The target is a cupin type-2 domain-containing protein from Pseudomonadota.

Target sequence: MHRKRDLGRLRAVCAVVASTTCLGAWAQMPASAPTASPPPLTPQIIDMGAMTATDIGPVMPDMGTLRTKGLVATASGTVGIQVGTVVKHTHAYSDEIQYVMSGTATVWLDHGPREVHAGDLIVIPRGTVHGTLVTSTDFKAMAIKLPPQRAGDTQKVP

Starting binder sequence: MAALTAAEREREEEILDFLFSFDLPDLYKELKEEGMPTEDAMDVIFILVEARDKVEKGRATLAVLIRYLRKIERLLRKNGIPV

This is the structural model for those sequences.
């Protein structure tokens, strides 16, 4: 039985660095919005359930293992798809609503952890500290931003 | 940028080997099984995913990695897990 092998390795590497002093600074992740108005919507059906990690895109820098792709953009809001673990952050300008399409996660919501599963709707007002630790390999969520994000909207928590 | 000593280079390699050896879902479960509150166990995992991302993007230094591991050490000690 391989119980607690990863914890044993974590303890070992932490012991290696116990006598070393470090100084550091946190860098804010930039968030960019398009400078142009989005084009008018066209009628379409998007099969979000079939999208793979490759279809969604590369892992975002400094946010964890988060992959995200914008699918619908209007002046009133955006709809995107998200997979992967994302560290604690806030949105300064946009409210966010997430719908869990598949899988499970532990979500940090405001002041503490909450377990979520497929079918849950997660309401994240602007300024609310949140993050997602996926606990299944098939975790996938729709994300709605109201209004669309602006530059500087995403701010990591120290 | 100052060059690392041979000892520092060996330490960096050891840290990098350990950093990518964890199965993060299993570690998360093991931390909770050890009695760590979910909020602290989440923070350990978040620190590790951020550290891995910096290494993969070529933006991690030895000092940065040590700082991340010291944050994890504090969470382990806070929860009575020996280091």
């Amino acid at each position: 039985m391989h119980r607690k092998r990863d914890l044993g390795r974590l303890r070992a590497v932490c012991a290696v660095v116990a006598s070393t002093t470090c100084l550091g600074a946190w860098a804010q992740m930039p968030a960019s919005a398009p400078t142009a108005s989005p084009p008018p919507l066209t009628p379409q059906i998007i099969d979000m359930g079939a999208m793979t990690a490759t279809d969604i895109g590369p892992v975002m820098p400094d946010m964890g293992t988060l992959r995200t792709k914008g699918l619908v953009a209007t002046a009133s809001g955006t709809v995107g798809i998200q997979v992967g673990t994302v560290v604690k952050h806030t949105h300064a300008y946009s409210d966010e609503i997430q719908y869990v399409m598949s899988g499970t996660a532990t979500v940090w919501l405001d002041h503490g952890p909450r377990e979520v599963h497929a079918g849950d709707l997660i309401v994240i007002p602007r300024g609310t500290v949140h993050g997602t630790l996926v606990t299944s390999t098939d975790f996938k969520a729709m994300a709605i931003k109201l209004p669309p994000q602006r530059a500087g909207d995403t701010q990591k928590v120290p | 940028m100052a060059a690392l000593t041979a000892a520092e280079r060996e330490r960096e390699e050891e840290i990098l080997d350990f950093l990518f050896s964890f199965d993060l879902p299993d570690l998360y479960k093991e931390l909770k099984e050890e009695g760590m509150p979910t909020e602290d166990a989440m923070d350990v995992i978040f620190i590790l995913v951020e550290a891995r991302d910096k290494v993969e993007k070529g933006r991690a230094t030895l000092a940065v990695l040590i700082r991340y591991l010291r944050k994890i050490e504090r969470l382990l000690r806070k929860n009575g897990i020996p280091v």

All structures here are modeled, and every effect on binding is a prediction drawn from them, not a measurement.

## Mutant 1: positions 30 and 73

E30D+E73I leaves computed binding about the same, so the starting design remains the current lead. The shorter Asp30 loses the hydrogen bonds that Glu30 makes to the target backbone at Lys4, Asp6 and Leu7. In binder helix 4, Ile73 keeps the contact with target Cys14 and adds Val17 and Ala18. The loss and the gain may cancel.

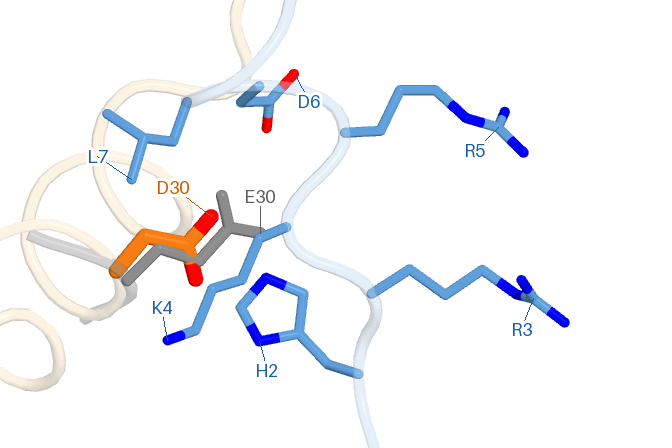
E30D beside target residues His2 to Leu7, with the old side chain in gray, the new one in orange and target residues in blue. Here and below, any dashes link polar atoms that lie close in one sampled model; the text goes by what most predictions agree on, which may be fewer bonds.

## Mutant 2: positions 34 and 66

E34D+I66V comes out ahead in the prediction and becomes the current lead. Each side chain loses a carbon but keeps its partners. Asp34, in helix 2, still pairs with target Lys4 and touches Leu7, while Val66, in helix 4, still lies against target Val17, Thr20 and Cys22. These contacts do not explain the gain.

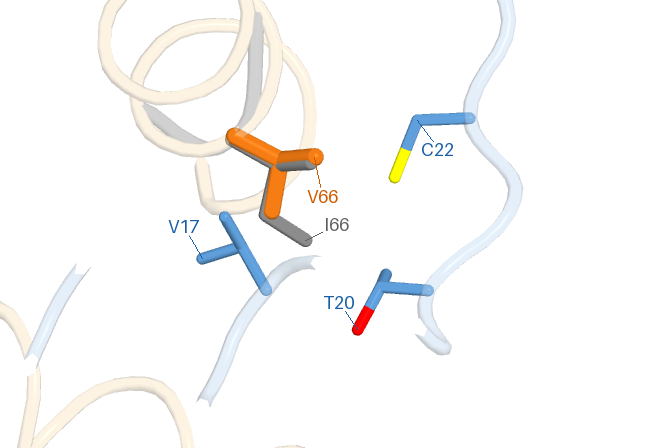
I66V with target Val17, Thr20 and Cys22.

## Mutant 3: positions 69 and 73

L69F+E73A is expected to reduce affinity and is not kept. The larger Phe69 reaches target Leu10 as well as Val13 and Val17, and Ala73 still meets target Cys14. Contacts along binder helix 1 also shift, with Phe18 leaving target Ala12 for Arg9 and Leu10. Together, the mutations may change how the binder seats against the target helix.

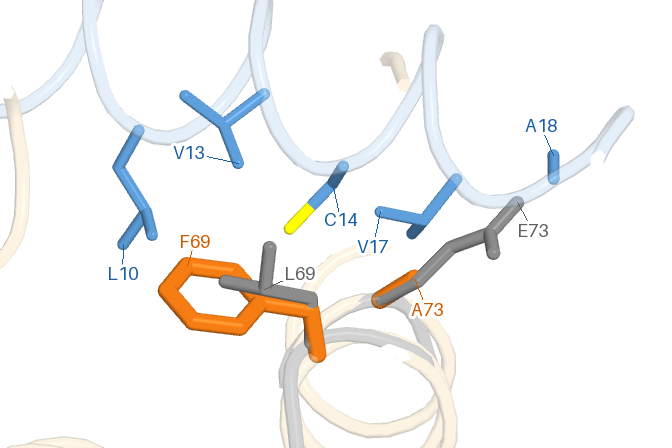
L69F+E73A among target Leu10, Val13, Cys14, Val17 and Ala18.

## Mutant 4: positions 14 and 33

With E14D+E33S, the prediction is essentially unchanged, and the current lead stands. Shortening binder Glu14 removes its contact with target Val16, while Glu33 only grazes target His2 and Lys4 to begin with. Neither replacement has a lasting partner, which suggests that both positions are peripheral.

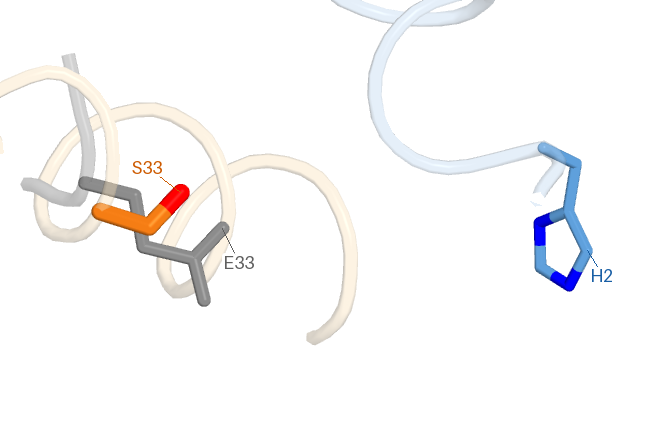
E33S near target His2.

## Mutant 5: positions 42 and 43

Computed binding goes down sharply for M42T+D43E, and no reliable complex is obtained. In helix 3 of the current lead, Met42 rests on target Thr106, Trp108, Pro113 and Leu133, and Asp43 forms a salt bridge with target Lys88. A short, branched threonine probably cannot span this strand surface, although lengthening the neighboring acid may also contribute.

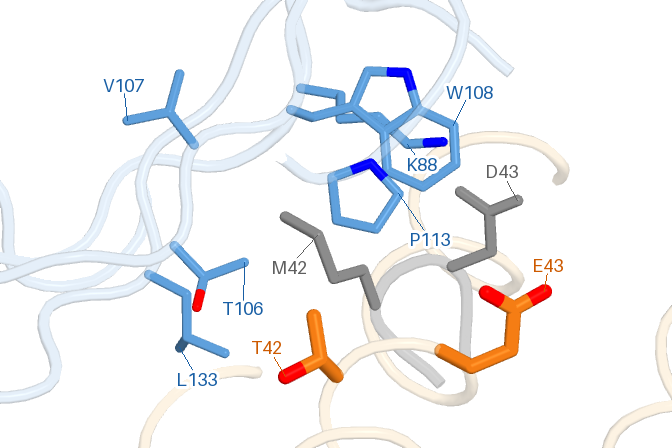
M42T+D43E with target Lys88, Thr106, Trp108, Pro113 and Leu133.

## Mutant 6: positions 23, 46 and 76

D23N+F46L+L76H comes out far behind in the prediction, with its placement on the target uncertain. In the current lead, Phe46 covers target Thr85, Val87, Lys88 and Gly131 to Leu133, Leu76 meets target Leu10, and the Asp23 backbone bonds to target Asp6. Losing the broad aromatic ring or putting a polar histidine against leucine could each be costly.

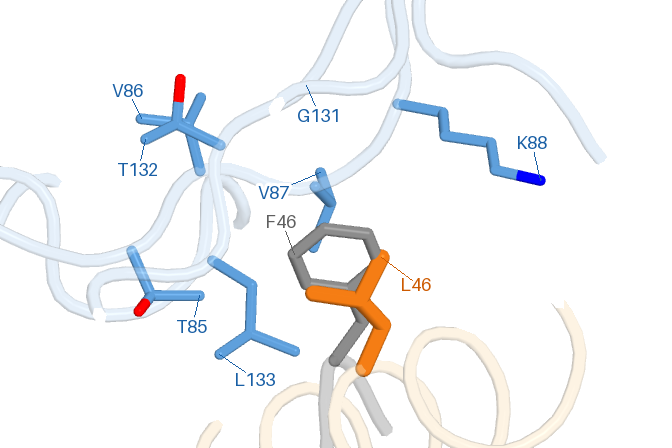
F46L against target Thr85 to Lys88 and Gly131 to Leu133.

## Mutant 7: positions 23, 26 and 72

D23N+D26K+I72L is expected to reduce affinity. Lys26 turns a like-charge approach to target Asp6 into a salt bridge, and Asn23 retains the backbone hydrogen bond to that residue. Leu72, however, scarcely reaches target Leu10 and Cys14, which Ile72 fits against. The lost hydrophobic packing may outweigh the improved charge pairing, and the mutant is set aside.

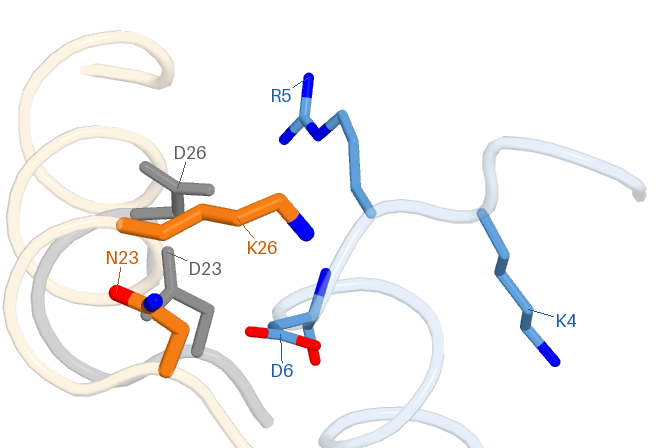
D23N+D26K beside target Lys4, Arg5 and Asp6.

## Mutant 8: positions 34, 69 and 73

In the prediction, D34E+L69F+E73A comes out behind the current lead. It repeats mutant 3 with the original glutamate restored at position 34, where either acid contacts target Lys4 and Leu7. Phe69 again reaches target Leu10 and binder helix 1 shifts its contacts as before, pointing to the shared pair of mutations as the likely cause.

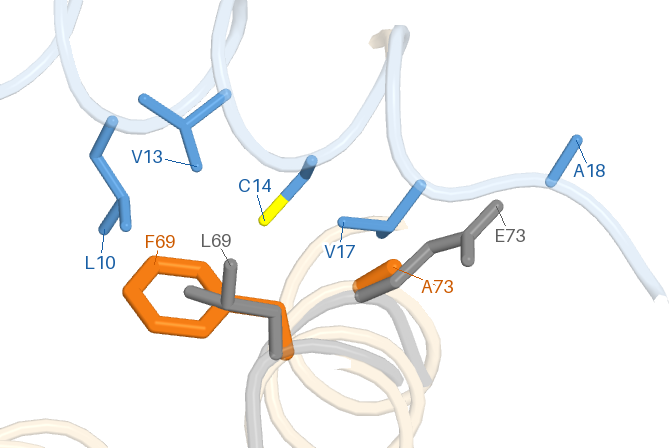
L69F+E73A with target Leu10, Val13, Cys14, Val17 and Ala18.

## Mutant 9: positions 39 and 70

For E39D+R70G, computed binding goes down steeply. Asp39 still touches target Trp108, but Gly70 cannot replace the hydrogen bond from Arg70 to the backbone of target Thr20. Glycine also tends to destabilize helices, so a loosened helix 4 is a plausible explanation, though neither mutation is tested alone.

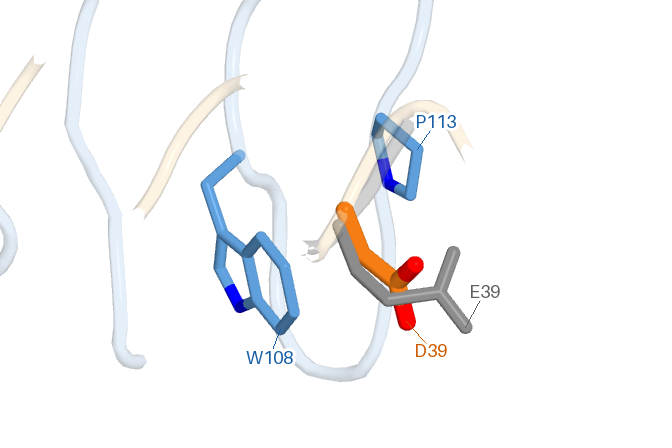
E39D next to target Trp108 and Pro113.

## Mutant 10: positions 38 and 76

T38H+L76W is expected to reduce affinity greatly and yields no dependable binding arrangement. In the current lead, Thr38 sits against target Pro113 and Leu76 against target Leu10. Both replacements bring in bulky rings, which these sites may have no room for.

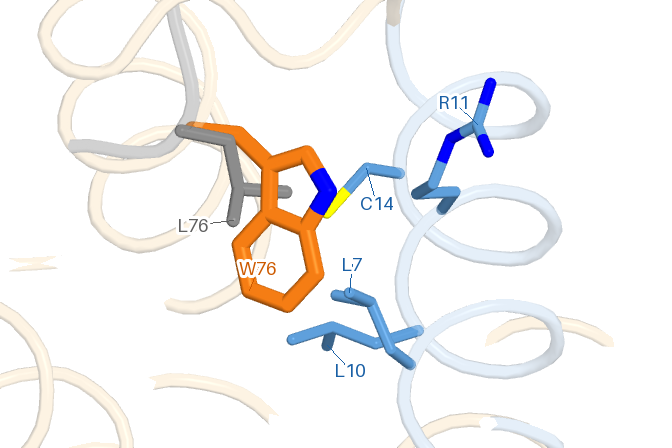
L76W, laid onto the earlier design's pose, with target Leu7, Leu10, Arg11 and Cys14.

## Mutant 11: positions 18 and 43

F18Y+D43W falls far behind in the prediction. Tyr18 preserves the contacts of Phe18 with target Ala12 and Val13 and adds Arg9. Trp43 leans on target Lys88 and Pro158 but gives up the salt bridge to Lys88. Extra surface contact may be a poor substitute for that charge pair, although the new tyrosine hydroxyl could also carry a cost.

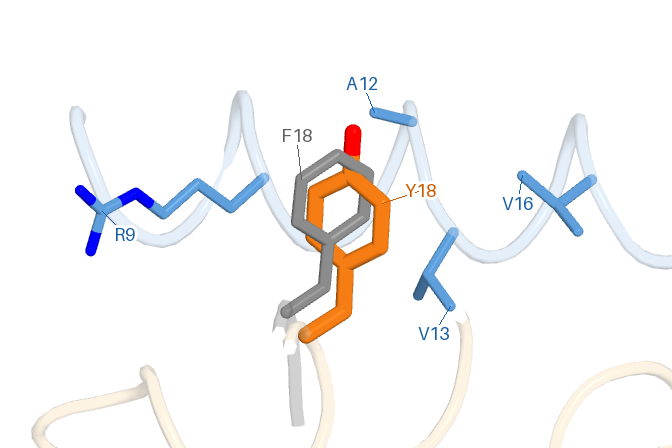
F18Y among target Arg9, Ala12, Val13 and Val16.

## Mutant 12: positions 42 and 81

Computed binding drops heavily with M42R+I81Y, and the binder cannot be placed with confidence. Arginine brings a charge to the largely nonpolar patch around target Trp108, Pro113 and Leu133 that Met42 occupies, which is probably unfavorable. The effect of replacing the loop residue Ile81, which lies along target Arg11, cannot be separated from this.

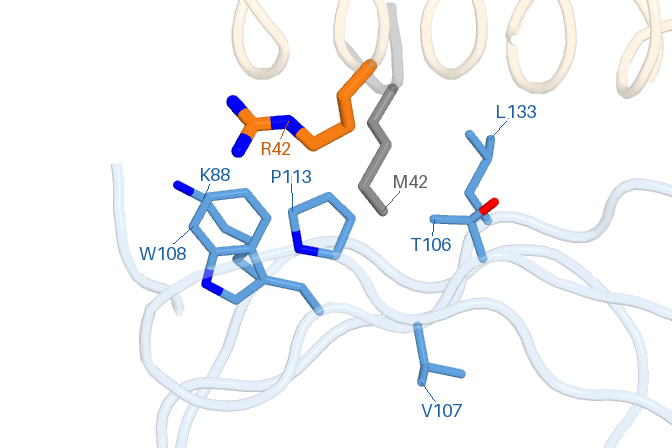
M42R with target Lys88, Thr106, Trp108, Pro113 and Leu133.

## Mutant 13: positions 11, 31 and 53

R11E+L31M+D53N is expected to enhance affinity and becomes the current lead. Binder Asp53 bonds to the backbone of target Asp62 but sits near its negative charge. Neutral Asn53 avoids that repulsion and hydrogen-bonds to the backbone of target Met63 and Gly64. Met31 settles against target Leu7, which Leu31 hardly reaches, and Glu11 keeps the contact with target Val16. Binder Lys32 also gains a salt bridge to target Glu115. The amide offers an appealing explanation, but the gain belongs to the three mutations together.

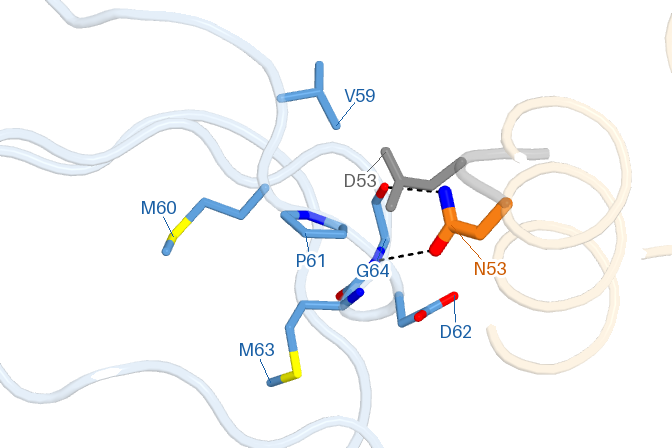
D53N beside target residues Val59 to Gly64.

## Mutant 14: positions 34, 42 and 66

D34F+M42L+V66L comes out far behind in the prediction and gives no trustworthy complex. It enlarges binder Asp34, beside target Leu7, and binder Val66, beside target Val17. Leucine keeps position 42 hydrophobic, but its branched shape may not follow the target surface as flexible methionine does. This echoes mutants 5 and 12, though each includes other mutations.

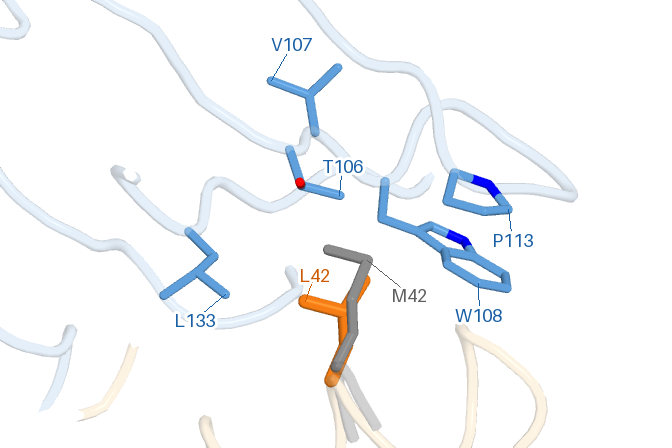
M42L with target Thr106, Val107, Trp108, Pro113 and Leu133.

## Mutant 15: positions 25 and 57

Computed binding goes up with P25M+K57A, which is carried forward as the current lead. Pro25, early in helix 2, only brushes target Val134, whereas the longer Met25 lies against target Thr135 and Ser136. Ala57 gives up the contacts of Lys57 with target Pro61 and Asp62, but binder Arg59 takes over the salt bridge to Asp62. The new packing may therefore come at little electrostatic cost.

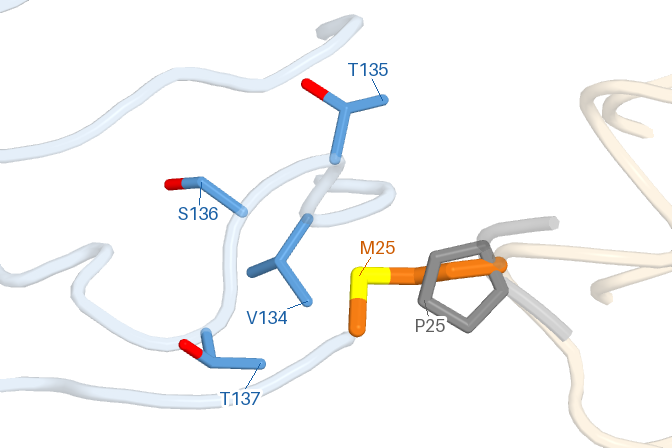
P25M alongside target Val134 to Thr137.

## Mutant 16: positions 21 and 69

S21T+L69F comes out about level in the prediction and is not adopted. Thr21 hydrogen-bonds to target Arg9, which Ser21 only skims, and Phe69 again adds target Leu10. Phenylalanine thus seems tolerable in this setting, so the losses in mutants 3 and 8 cannot be assigned to it alone.

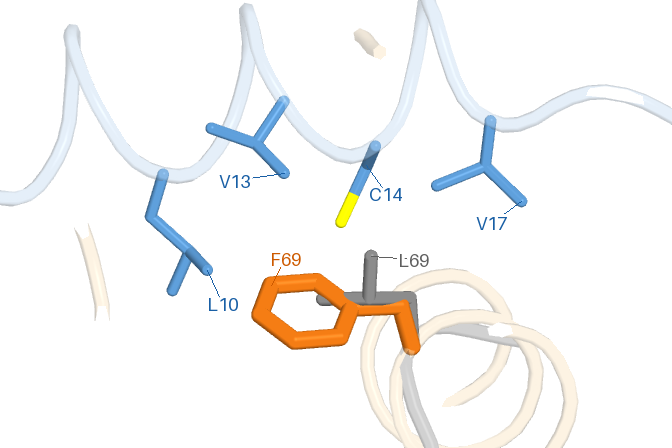
L69F among target Leu10, Val13, Cys14 and Val17.

## Mutant 17: positions 28 and 72

Reduced affinity is expected from Y28T+I72W. Binder Tyr28 hydrogen-bonds to target Thr106 and rests on Leu133 and Thr135, while the much shorter Thr28 retains only a faint contact with Leu133. Trp72 keeps target Leu10 but loses Cys14. Either loss could account for the result, and the current lead is retained.

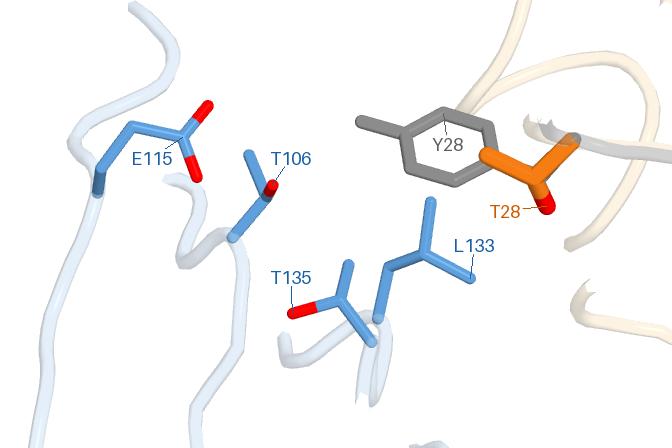
Y28T with target Thr106, Glu115, Leu133 and Thr135.

## Mutant 18: positions 11 and 30

E11Q+E30T makes no appreciable difference to computed binding and is not kept. Binder position 11 stays at the fringe, near target Val16 and Val17. Thr30 touches target Arg3 and Leu7, and sheds both the hydrogen bonds from Glu30 to the target backbone and the negative charge near target Asp6. These effects may offset each other.

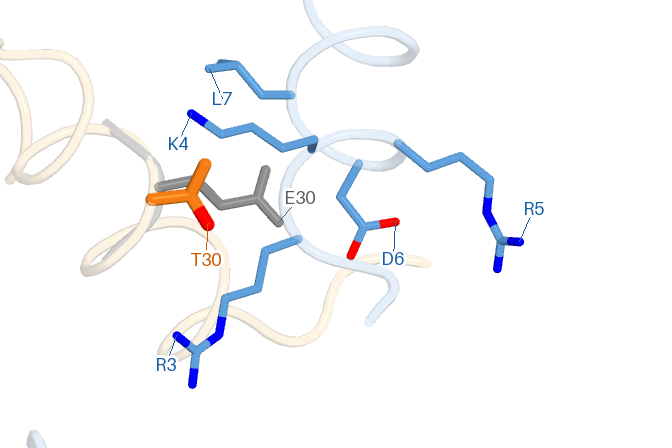
E30T beside target residues Arg3 to Leu7.

## The final design and what the target favors

The best design overall is mutant 15, which carries R11E+P25M+L31M+E34D+D53N+K57A+I66V. It comes out far ahead of the starting design in the prediction, and its interface is modeled with confidence.

Final binder sequence: MAALTAAEREEEEEILDFLFSFDLMDLYKEMKEDGMPTEDAMDVIFILVEARNKVEAGRATLAVLVRYLRKIERLLRKNGIPV

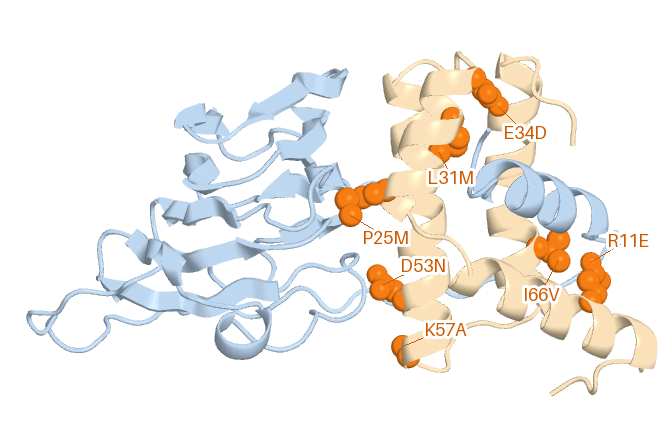
The final complex, with the target in pale blue, the binder in pale orange and side chains that differ from the start as orange spheres.

The predictions favor a binder that engages two target surfaces. On the strands, they favor flexible, nonpolar Met42 against target Trp108 and Pro113, aromatic Phe46 and Tyr28 around target Leu133, and acidic Asp43 opposite target Lys88. Along the target helix, they favor hydrophobic side chains of moderate size, with binder Val66, Leu69, Ile72 and Leu76 covering target Leu10, Val13, Cys14 and Val17. At the edges, predicted gains accompany a neutral amide at binder position 53, beside target Asp62, and methionines at positions 25 and 31 that reach the target more fully.

Because the mutations come in groups, these assignments remain inferences. Within that limit, the predictions argue against replacing binder Met42, shrinking the aromatics at 28 and 46, placing bulky rings at 38, 43, 72 or 76, and introducing glycine at 70.